# An antibody Fv against a bacterial cofactor biosynthesis protein

The surface covered by this antibody Fv took in the target's N-terminus, nearby loops and the end of a helix. The target was a bacterial dinitrogenase iron-molybdenum cofactor biosynthesis domain-containing protein. Nothing was measured: the complexes were predicted, and effects on binding were computed from them.

Target sequence: MKIAVPVKEKSLTSEVDDRFARAAFIAIYDIENETVEFLENEAIQAHGAGPKMVEALSKKGTNILIAKSVGQNAFTAINQTGIKVYLAKDGTAEENIKSVIEGTATELKEPRPSSH

Starting Fv, the first lead: VH: QVQLTESGPGLVAPSQSLSITCTVSGFSLTSASIHWVRQPPGKGLEWLVVIGSSGGTAYNSALKSRLSISKDNSKSQVFLKMNSLQTDDTAMYYCARYYFDEYWGQGTTLTVSS VL: DIELTQSPATLSVTPGDSVSLSCRASQSVFRMLHWYQQKSHESPRLLIKYATKLESGIPSRFSGSGSGTDFTLSINSVETEDFGMYFCQQLVKSPFTFGGGTKLEIK

Computed backbone of the complex, before any changes:
């Protein structure tokens, strides 16, 4: 089971990025294998960045996304893939991943726009 | 060494409240989650609740209205409270640490009887 | 809630036999499934984590397989200390439910 987290740096100690589709990096943590992979966001400046990012996460076998915000277009794409979204808390990617694994994270049932 | 030890009242009358303490040693409650699991005599295991390393919680929905969990990190203690006890709450109660290395307490018996 | 169904309820075997215990989930739990042994009057003991990973200190005659909804715990050449109860637990979402258990007993 794989968890994706938008991050500011290529590290699990990085803070969660405020925006999903425009984050420079996405950390993908494999729970059962205890490994992490980082995707660089090559579409950060492109139109439709949200749906393109969701497609990339789906191709990686992502099951869960942890995010502070998810725009409407990205959320629509997420619903089509079966990826579940959990609300990120302030802190590191690692702390947020632990909350999902521990079962104490809150599922996000609707889009949550960024503070732009 | 990692240890978890449950302590509780042993015997409680119906309709009263239970408070059970899990005392941990060998690790910090800020680095691990603690789960509570119960087992009625001769029966299977029922997961009750978790308190996470950062203090977040999740409850078994069937028991949520009667359960609360809290902790004191400085005392290395986790507290389980259950209200409105009935005879079918009679069980062995365990606390456990699940993640990284998994450890279980020895359990404490609760009997709910008049 | 995710329901875990263990079968058979009881397995009667002779020491030296090889056995397989089944755990089936009502929905996919990926490989987020643990196997436990419980002997009489003892706490559960973790055998296998994440469906296939043998826990430290557990004999290599124990193994786990499966993913999704169908899981198997195998014991190659059962020893006398292996008799007892076996439980599976899913770790995907709360409540982190257990299966009903399989009793492994001497024939």
């Amino acid at each position: 089971m794989k968890i994706a987290v938008p991050v500011k740096e290529k590290s699990l100690t990085s803070e969660v990025d405020d925006r999903f589709a425009r984050a420079a990096f996405i950390a993908i943590y494999d729970i059962e294998n205890e490994t992490v992979e980082f995707l660089e966001n090559e579409a950060i400046q492109a139109h439709g960045a949200g749906p393109k990012m969701v497609e990339a996460l789906s191709k990686k076998g992502t099951n869960i996304l942890i995010a502070k915000s998810v725009g409407q277009n990205a959320f629509t794409a997420i619903n089509q893939t079966g990826i579940k979204v959990y609300l990120a808390k302030d802190g590191t990617a690692e702390e947020n991943i632990k909350s999902v694994i521990e079962g104490t994270a809150t599922e996000l049932k609707e889009p949550r726009p960024s503070s732009h | 060494q990692v240890q978890l030890t449950e302590s509780g009242p042993g015997l409680v009358a119906p309709s009263q409240s239970l408070s059970i303490t899990c005392t941990v040693s060998g690790f910090s409650l800020t680095s691990a989650s603690i789960h509570w699991v119960r087992q009625p005599p001769g029966k299977g295991l029922e997961w009750l609740v978790v308190i996470g390393s950062s203090g977040g919680t999740a409850y078994n929905s069937a028991l949520k209205s009667r359960l609360s969990i809290s902790k004191d990190n400085s005392k290395s203690q986790v507290f389980l409270k259950m209200n409105s006890l009935q005879t079918d709450d009679t069980a062995m109660y365990y606390c456990a640490r699940y993640y990284f290395d998994e450890y279980w307490g020895q359990g404490t018996t609760l009997t709910v009887s008049s | 809630d995710i329901e875990l169904t263990q079968s058979p309820a009881t397995l009667s075997v002779t020491p030296g036999d090889s056995v397989s215990l089944s755990c089936r989930a009502s929905q996919s739990v990926f490989r987020m499934l643990h196997w436990y042994q419980q002997k009489s009057h003892e706490s559960p003991r973790l055998l296998i984590k994440y469906a296939t990973k043998l826990e430290s200190g557990i004999p290599s005659r124990f193994s786990g397989s499966g993913s999704g909804t169908d899981f198997t715990l195998s014991i190659n050449s059962v020893e006398t200390e292996d008799f007892g109860m076996y439980f599976c637990q899913q770790l995907v979402k709360s409540p982190f439910t257990f299966g009903g258990g399989t009793k492994l007993e001497i024939k």

Binder residues carry HC (heavy chain) or LC (light chain), and unprefixed residues belong to the target. Numbering runs sequentially along each chain.

## The N-terminus and the helix end

With the first step, LC F30Y in CDR-L1, the binder was expected to bind about as tightly as before. Both rings lay against M1 and N63, so the added hydroxyl apparently offered little. The starting design stayed.

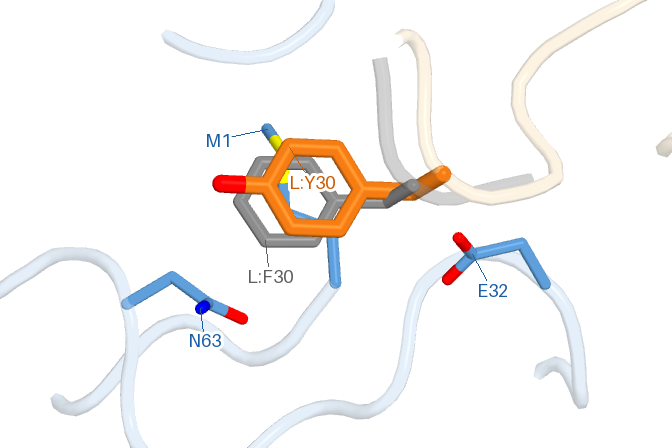
LC F30Y near M1, E32 and N63, with the old side chain gray, the new one orange and target residues blue. Here and below, any dashes link polar atoms that lie close in one sampled model; the text counts only contacts that most of the models share.

One would have expected the next variant, LC F96E, to bind far more weakly than the current lead. This CDR-L3 phenylalanine had rested on E102 and G103, and with glutamate no reliable complex emerged. Losing the ring and bringing a negative charge toward E102 probably both hurt. The change was dropped.

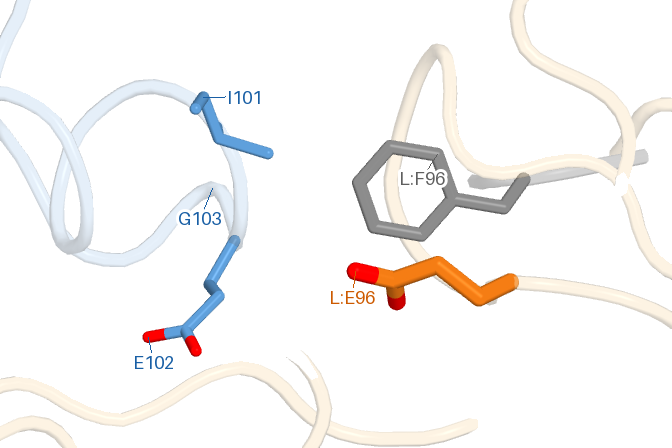
LC F96E beside I101, E102 and G103.

HC G52N greatly weakened the predicted interaction and was discarded. The CDR-H2 glycine had only grazed E102 and T104, yet the variant had no dependable placement. There may have been no room for a side chain, or the loop may have needed glycine's backbone freedom.

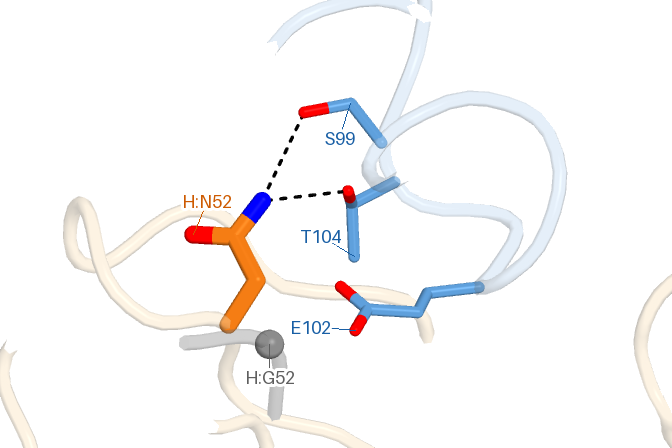
HC G52N with S99, E102 and T104.

Together, HC A58G and LC V92A raised predicted affinity, giving a new lead. Before and after, HC 58 just brushed G103 and T104, and LC 92 brushed M1. Elsewhere, LC S94 settled on G103, and LC K93 formed a salt bridge with E107 while nearing the like-charged K109. LC R31 lost its hydrogen bonds to E32 and N33, and LC K53 its salt bridge to E34. Smaller side chains perhaps let the Fv reseat, though neither change was tested alone.

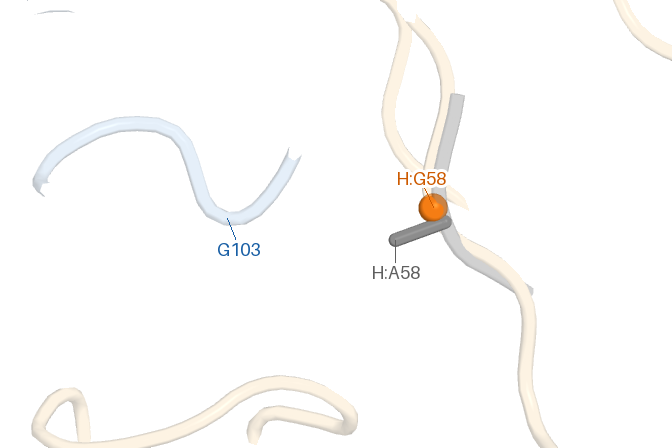
HC A58G next to G103.

## Across both chains

Given HC S53T, HC Y99I, HC F100L and LC F30I, the target was predicted to find the binder a far looser partner. HC S53 had hydrogen-bonded to E102, while the aromatic residues had leaned on I101 (HC Y99), E34 (HC F100), and M1 and N63 (LC F30). No credible complex remained to show which replacement mattered, and none was kept.

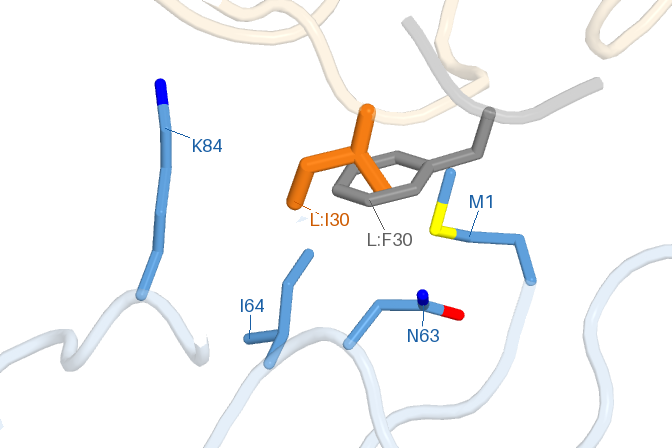
LC F30I among M1, N63, I64 and K84.

With HC F100I, LC R31K, LC M32K and LC S94G, binding was expected to be much weaker. The original residues had met E34, E32 (faintly), the M1/I31/E32 patch and G103, respectively. The variant could not be placed convincingly and was set aside. Putting a charge at LC 32, against partly hydrophobic surface, was one plausible cost.

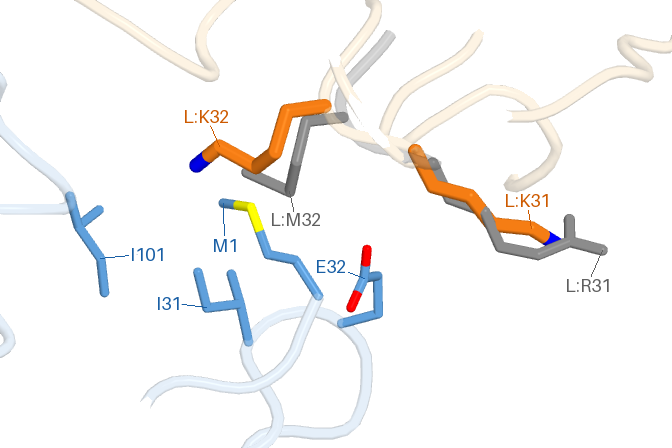
LC M32K and LC R31K with M1, I31, E32 and I101.

## Around E102 and G103

One would have expected HC S33A to bind more tightly than the current lead, which it replaced. Serine and alanine both sat against E102, so the contacts did not explain the gain. Perhaps this CDR-H1 site suited a methyl group better than a hydroxyl, which is costly to bury without a partner.

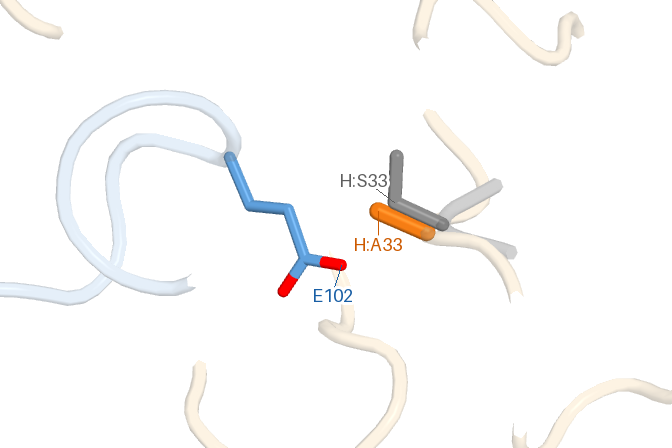
HC S33A beside E102.

The combination of HC S31I, HC H35F, HC G56Y and LC F96Y sharply weakened the modelled interaction. HC S31 had made a backbone hydrogen bond to K98, HC H35 and HC G56 had skimmed E102 and T104 respectively, and LC F96 had covered E102 and G103. Every replacement was larger, so crowding might explain why no trustworthy complex formed. The lead held.

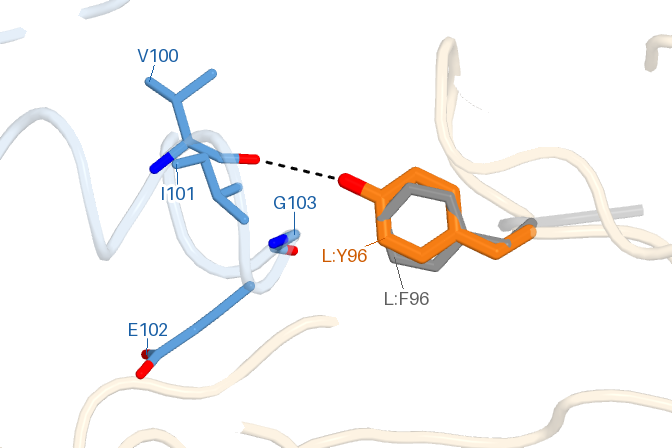
LC F96Y with V100, I101, E102 and G103.

HC G58N with LC S94A kept predicted affinity near baseline and was not adopted. Asparagine turned a glancing contact into a hydrogen bond with the G103 backbone, while alanine lay on G103 as serine had. A new hydrogen bond need not pay, since it often replaces one to water.

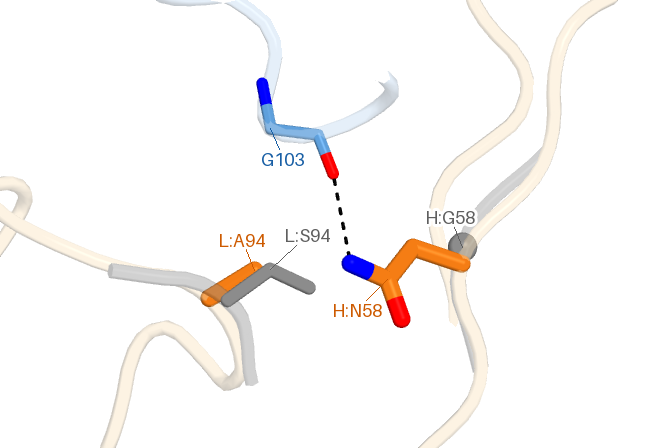
LC S94A and HC G58N around G103.

With LC R31K, LC K93E and LC S94A engineered in, the binder became a tighter predicted partner and the new lead. LC 31 still hardly reached E32, LC 94 stayed on G103, and HC F100 left E34. The clearest difference was at LC 93: lysine had paired with E107 but sat near K109, whereas glutamate formed a salt bridge with K84. That better charge match may have helped, though it was not isolated.

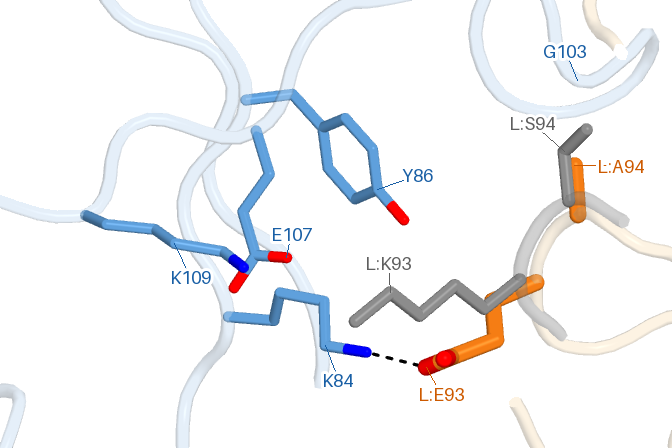
LC K93E and LC S94A with K84, Y86, G103, E107 and K109.

With HC S31R, HC V50T, HC G52R and HC Y99F, the binder was expected to bind far less tightly. HC S31 had bonded to K98 through its backbone, HC V50 and HC G52 had grazed the stretch from E102 to T104, and HC Y99 had lain on I101. The modelling settled on no arrangement, and the set was dropped. Arginine at HC 52 was a natural suspect, since asparagine alone had already been costly there.

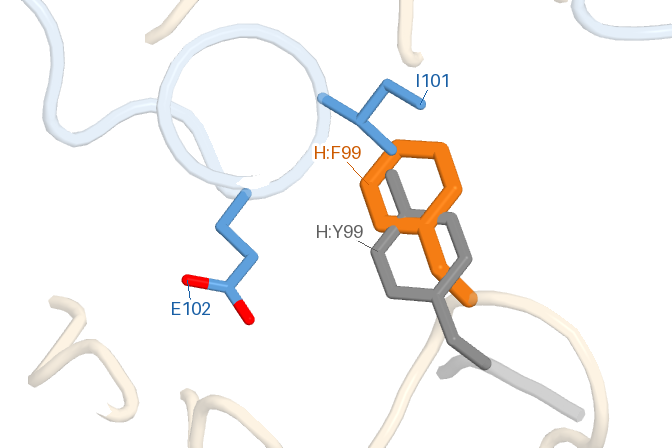
HC Y99F with I101 and E102, the variant laid onto the earlier design's pose.

## The I31 and E32 loop

One would have expected LC F30Y, LC M32Q and LC K53R together to bind much more weakly, so the current lead stayed. LC 30 remained on M1 and N63. Glutamine kept M1 and hydrogen-bonded to E32, but gave up methionine's packing on I31 and E32. Arginine kept lysine's bond to the E32 backbone, also resting on E32 and bonding to N33, while LC E93 came near the like-charged E107. As LC F30Y had been neutral earlier, lost hydrophobic packing or that repulsion seemed likelier causes.

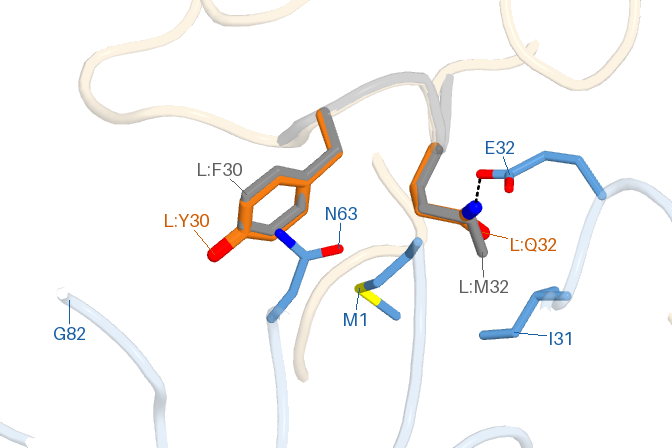
LC M32Q and LC F30Y with M1, I31, E32, N63 and G82.

## CDR-H3 and the flanking loops

HC F100P left the predicted interaction essentially alone and was not retained. Neither residue touched the target steadily, suggesting that the ring was dispensable in this lead.

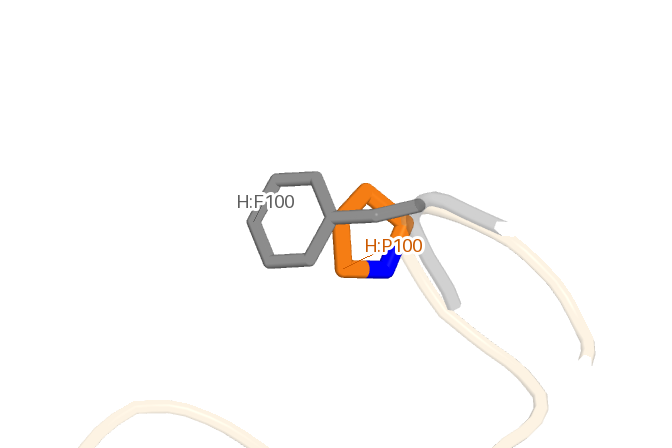
HC F100P, with no target residue close enough to draw.

HC I34V with HC D101S also held predicted affinity near baseline, and the current lead stood. Neither position had a lasting target contact before or after. HC F100 returned to E34 without evident benefit.

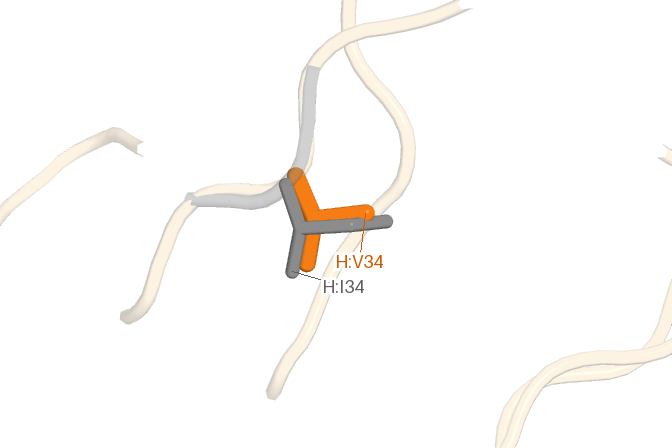
HC I34V, with no target residue within drawing range.

With HC V50P, LC F30R, LC A92V and LC F96Y built in, the binder was a far looser predicted partner and was discarded. Proline pressed on T104 where valine had only brushed, arginine kept M1 and N63, and LC V92 met M1 more fully. Tyrosine stayed on G103 but traded E102 packing for backbone hydrogen bonds to V100, I101 and G103. HC H35 bonded to the E102 backbone, HC F100 touched E34, and LC A94 left G103. These mostly richer contacts did not explain the decline.

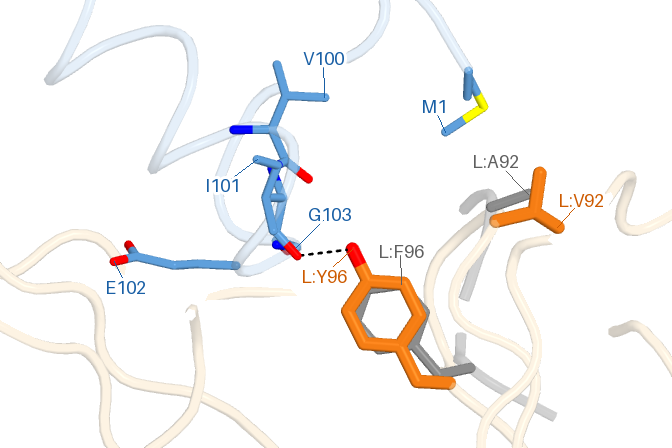
LC F96Y and LC A92V with M1, V100, I101, E102 and G103.

With HC Y98F, HC Y99W, HC F100P and LC F30D, the binder was expected to bind more tightly, and it took the lead. HC 98 and HC 100 remained without steady contacts. Tryptophan extended tyrosine's packing on I101 to K98, as suited its broader ring. Aspartate stayed against M1 and replaced phenylalanine's N63 packing with hydrogen bonds to N63 and the M1 backbone. These two changes were the likeliest contributors, though neither was tried alone.

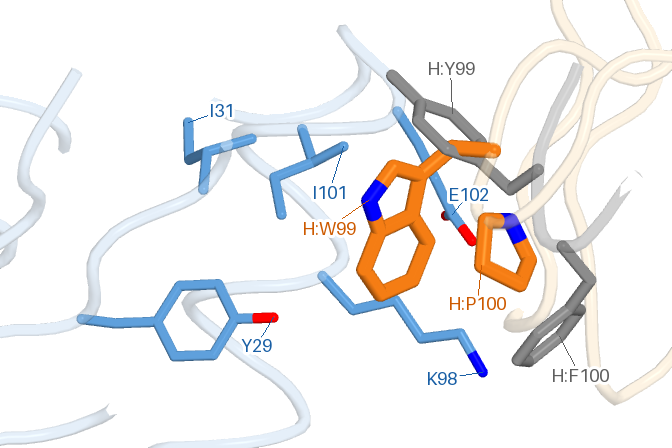
HC Y99W and HC F100P with Y29, I31, K98, I101 and E102.

One would have expected HC S31T, HC S53Y, LC D30V and LC K53W together to bind far more weakly, and they were not kept. Threonine preserved the backbone bond to K98, but tyrosine swapped serine's E102 hydrogen bonds for packing on K98 and E102. Valine lost aspartate's bonds, merely grazing N63, I64, G82 and K84. Tryptophan lay on I31 and E32 in place of lysine's bonds to E32 and N33.

The Fv also shifted, parting LC E93 from K84, LC M32 from I31 and LC Y50 from E32. New contacts from HC H35 to E102, LC S28 to K84 and LC M32 to I64 apparently could not compensate.

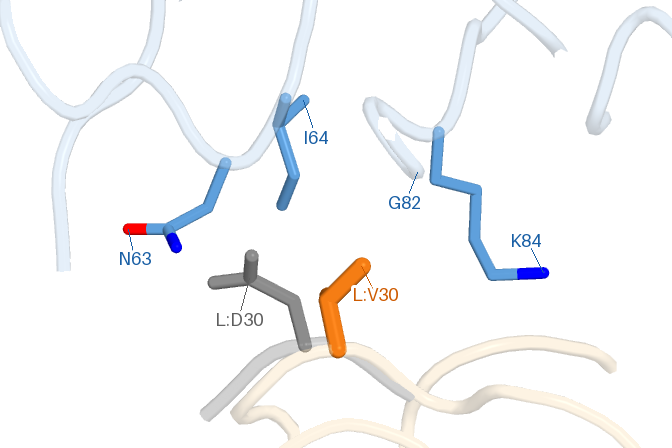
LC D30V with N63, I64, G82 and K84, the old binder laid onto the new pose.

## The whole interface

The best design carried HC S33A, A58G, Y98F, Y99W and F100P, with LC F30D, R31K, V92A, K93E and S94A. Its interface was confidently modelled, and its predicted binding was far stronger than at the start.

Final Fv: VH: QVQLTESGPGLVAPSQSLSITCTVSGFSLTSAAIHWVRQPPGKGLEWLVVIGSSGGTGYNSALKSRLSISKDNSKSQVFLKMNSLQTDDTAMYYCARFWPDEYWGQGTTLTVSS VL: DIELTQSPATLSVTPGDSVSLSCRASQSVDKMLHWYQQKSHESPRLLIKYATKLESGIPSRFSGSGSGTDFTLSINSVETEDFGMYFCQQLAEAPFTFGGGTKLEIK

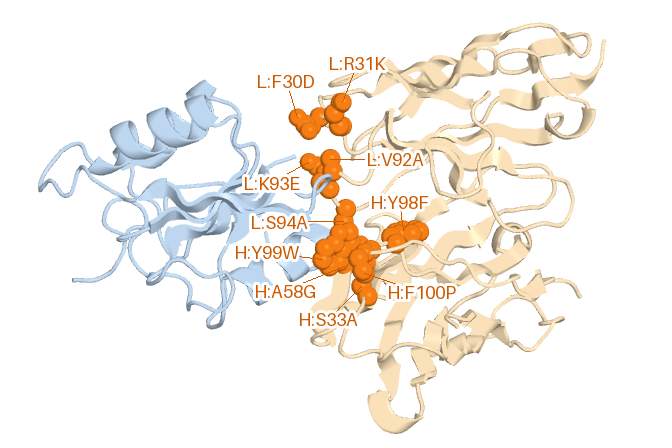
The final complex, target pale blue and binder pale orange, with side chains that differ from the start as orange spheres.

At the helix end, the predictions favored small residues around E102: alanine at HC 33, glycine at HC 52 and a hydrogen-bonding serine at HC 53. Beside them belonged aromatic rings, with LC F96 on E102 and G103 and HC W99 on K98 and I101, while the HC S31 backbone held K98.

Elsewhere, the favored design set hydrophobic LC M32 and LC Y50 against I31. Its polar partners were LC D30 for M1 and N63, LC K53 for E32 and N33, and LC E93 for K84, though these preferences rested on combined changes.

The predictions argued most directly against glutamate at LC 96 and asparagine at HC 52. More tentatively, they disfavored polar residues at LC 32, tyrosine at LC 96 and added bulk around E102.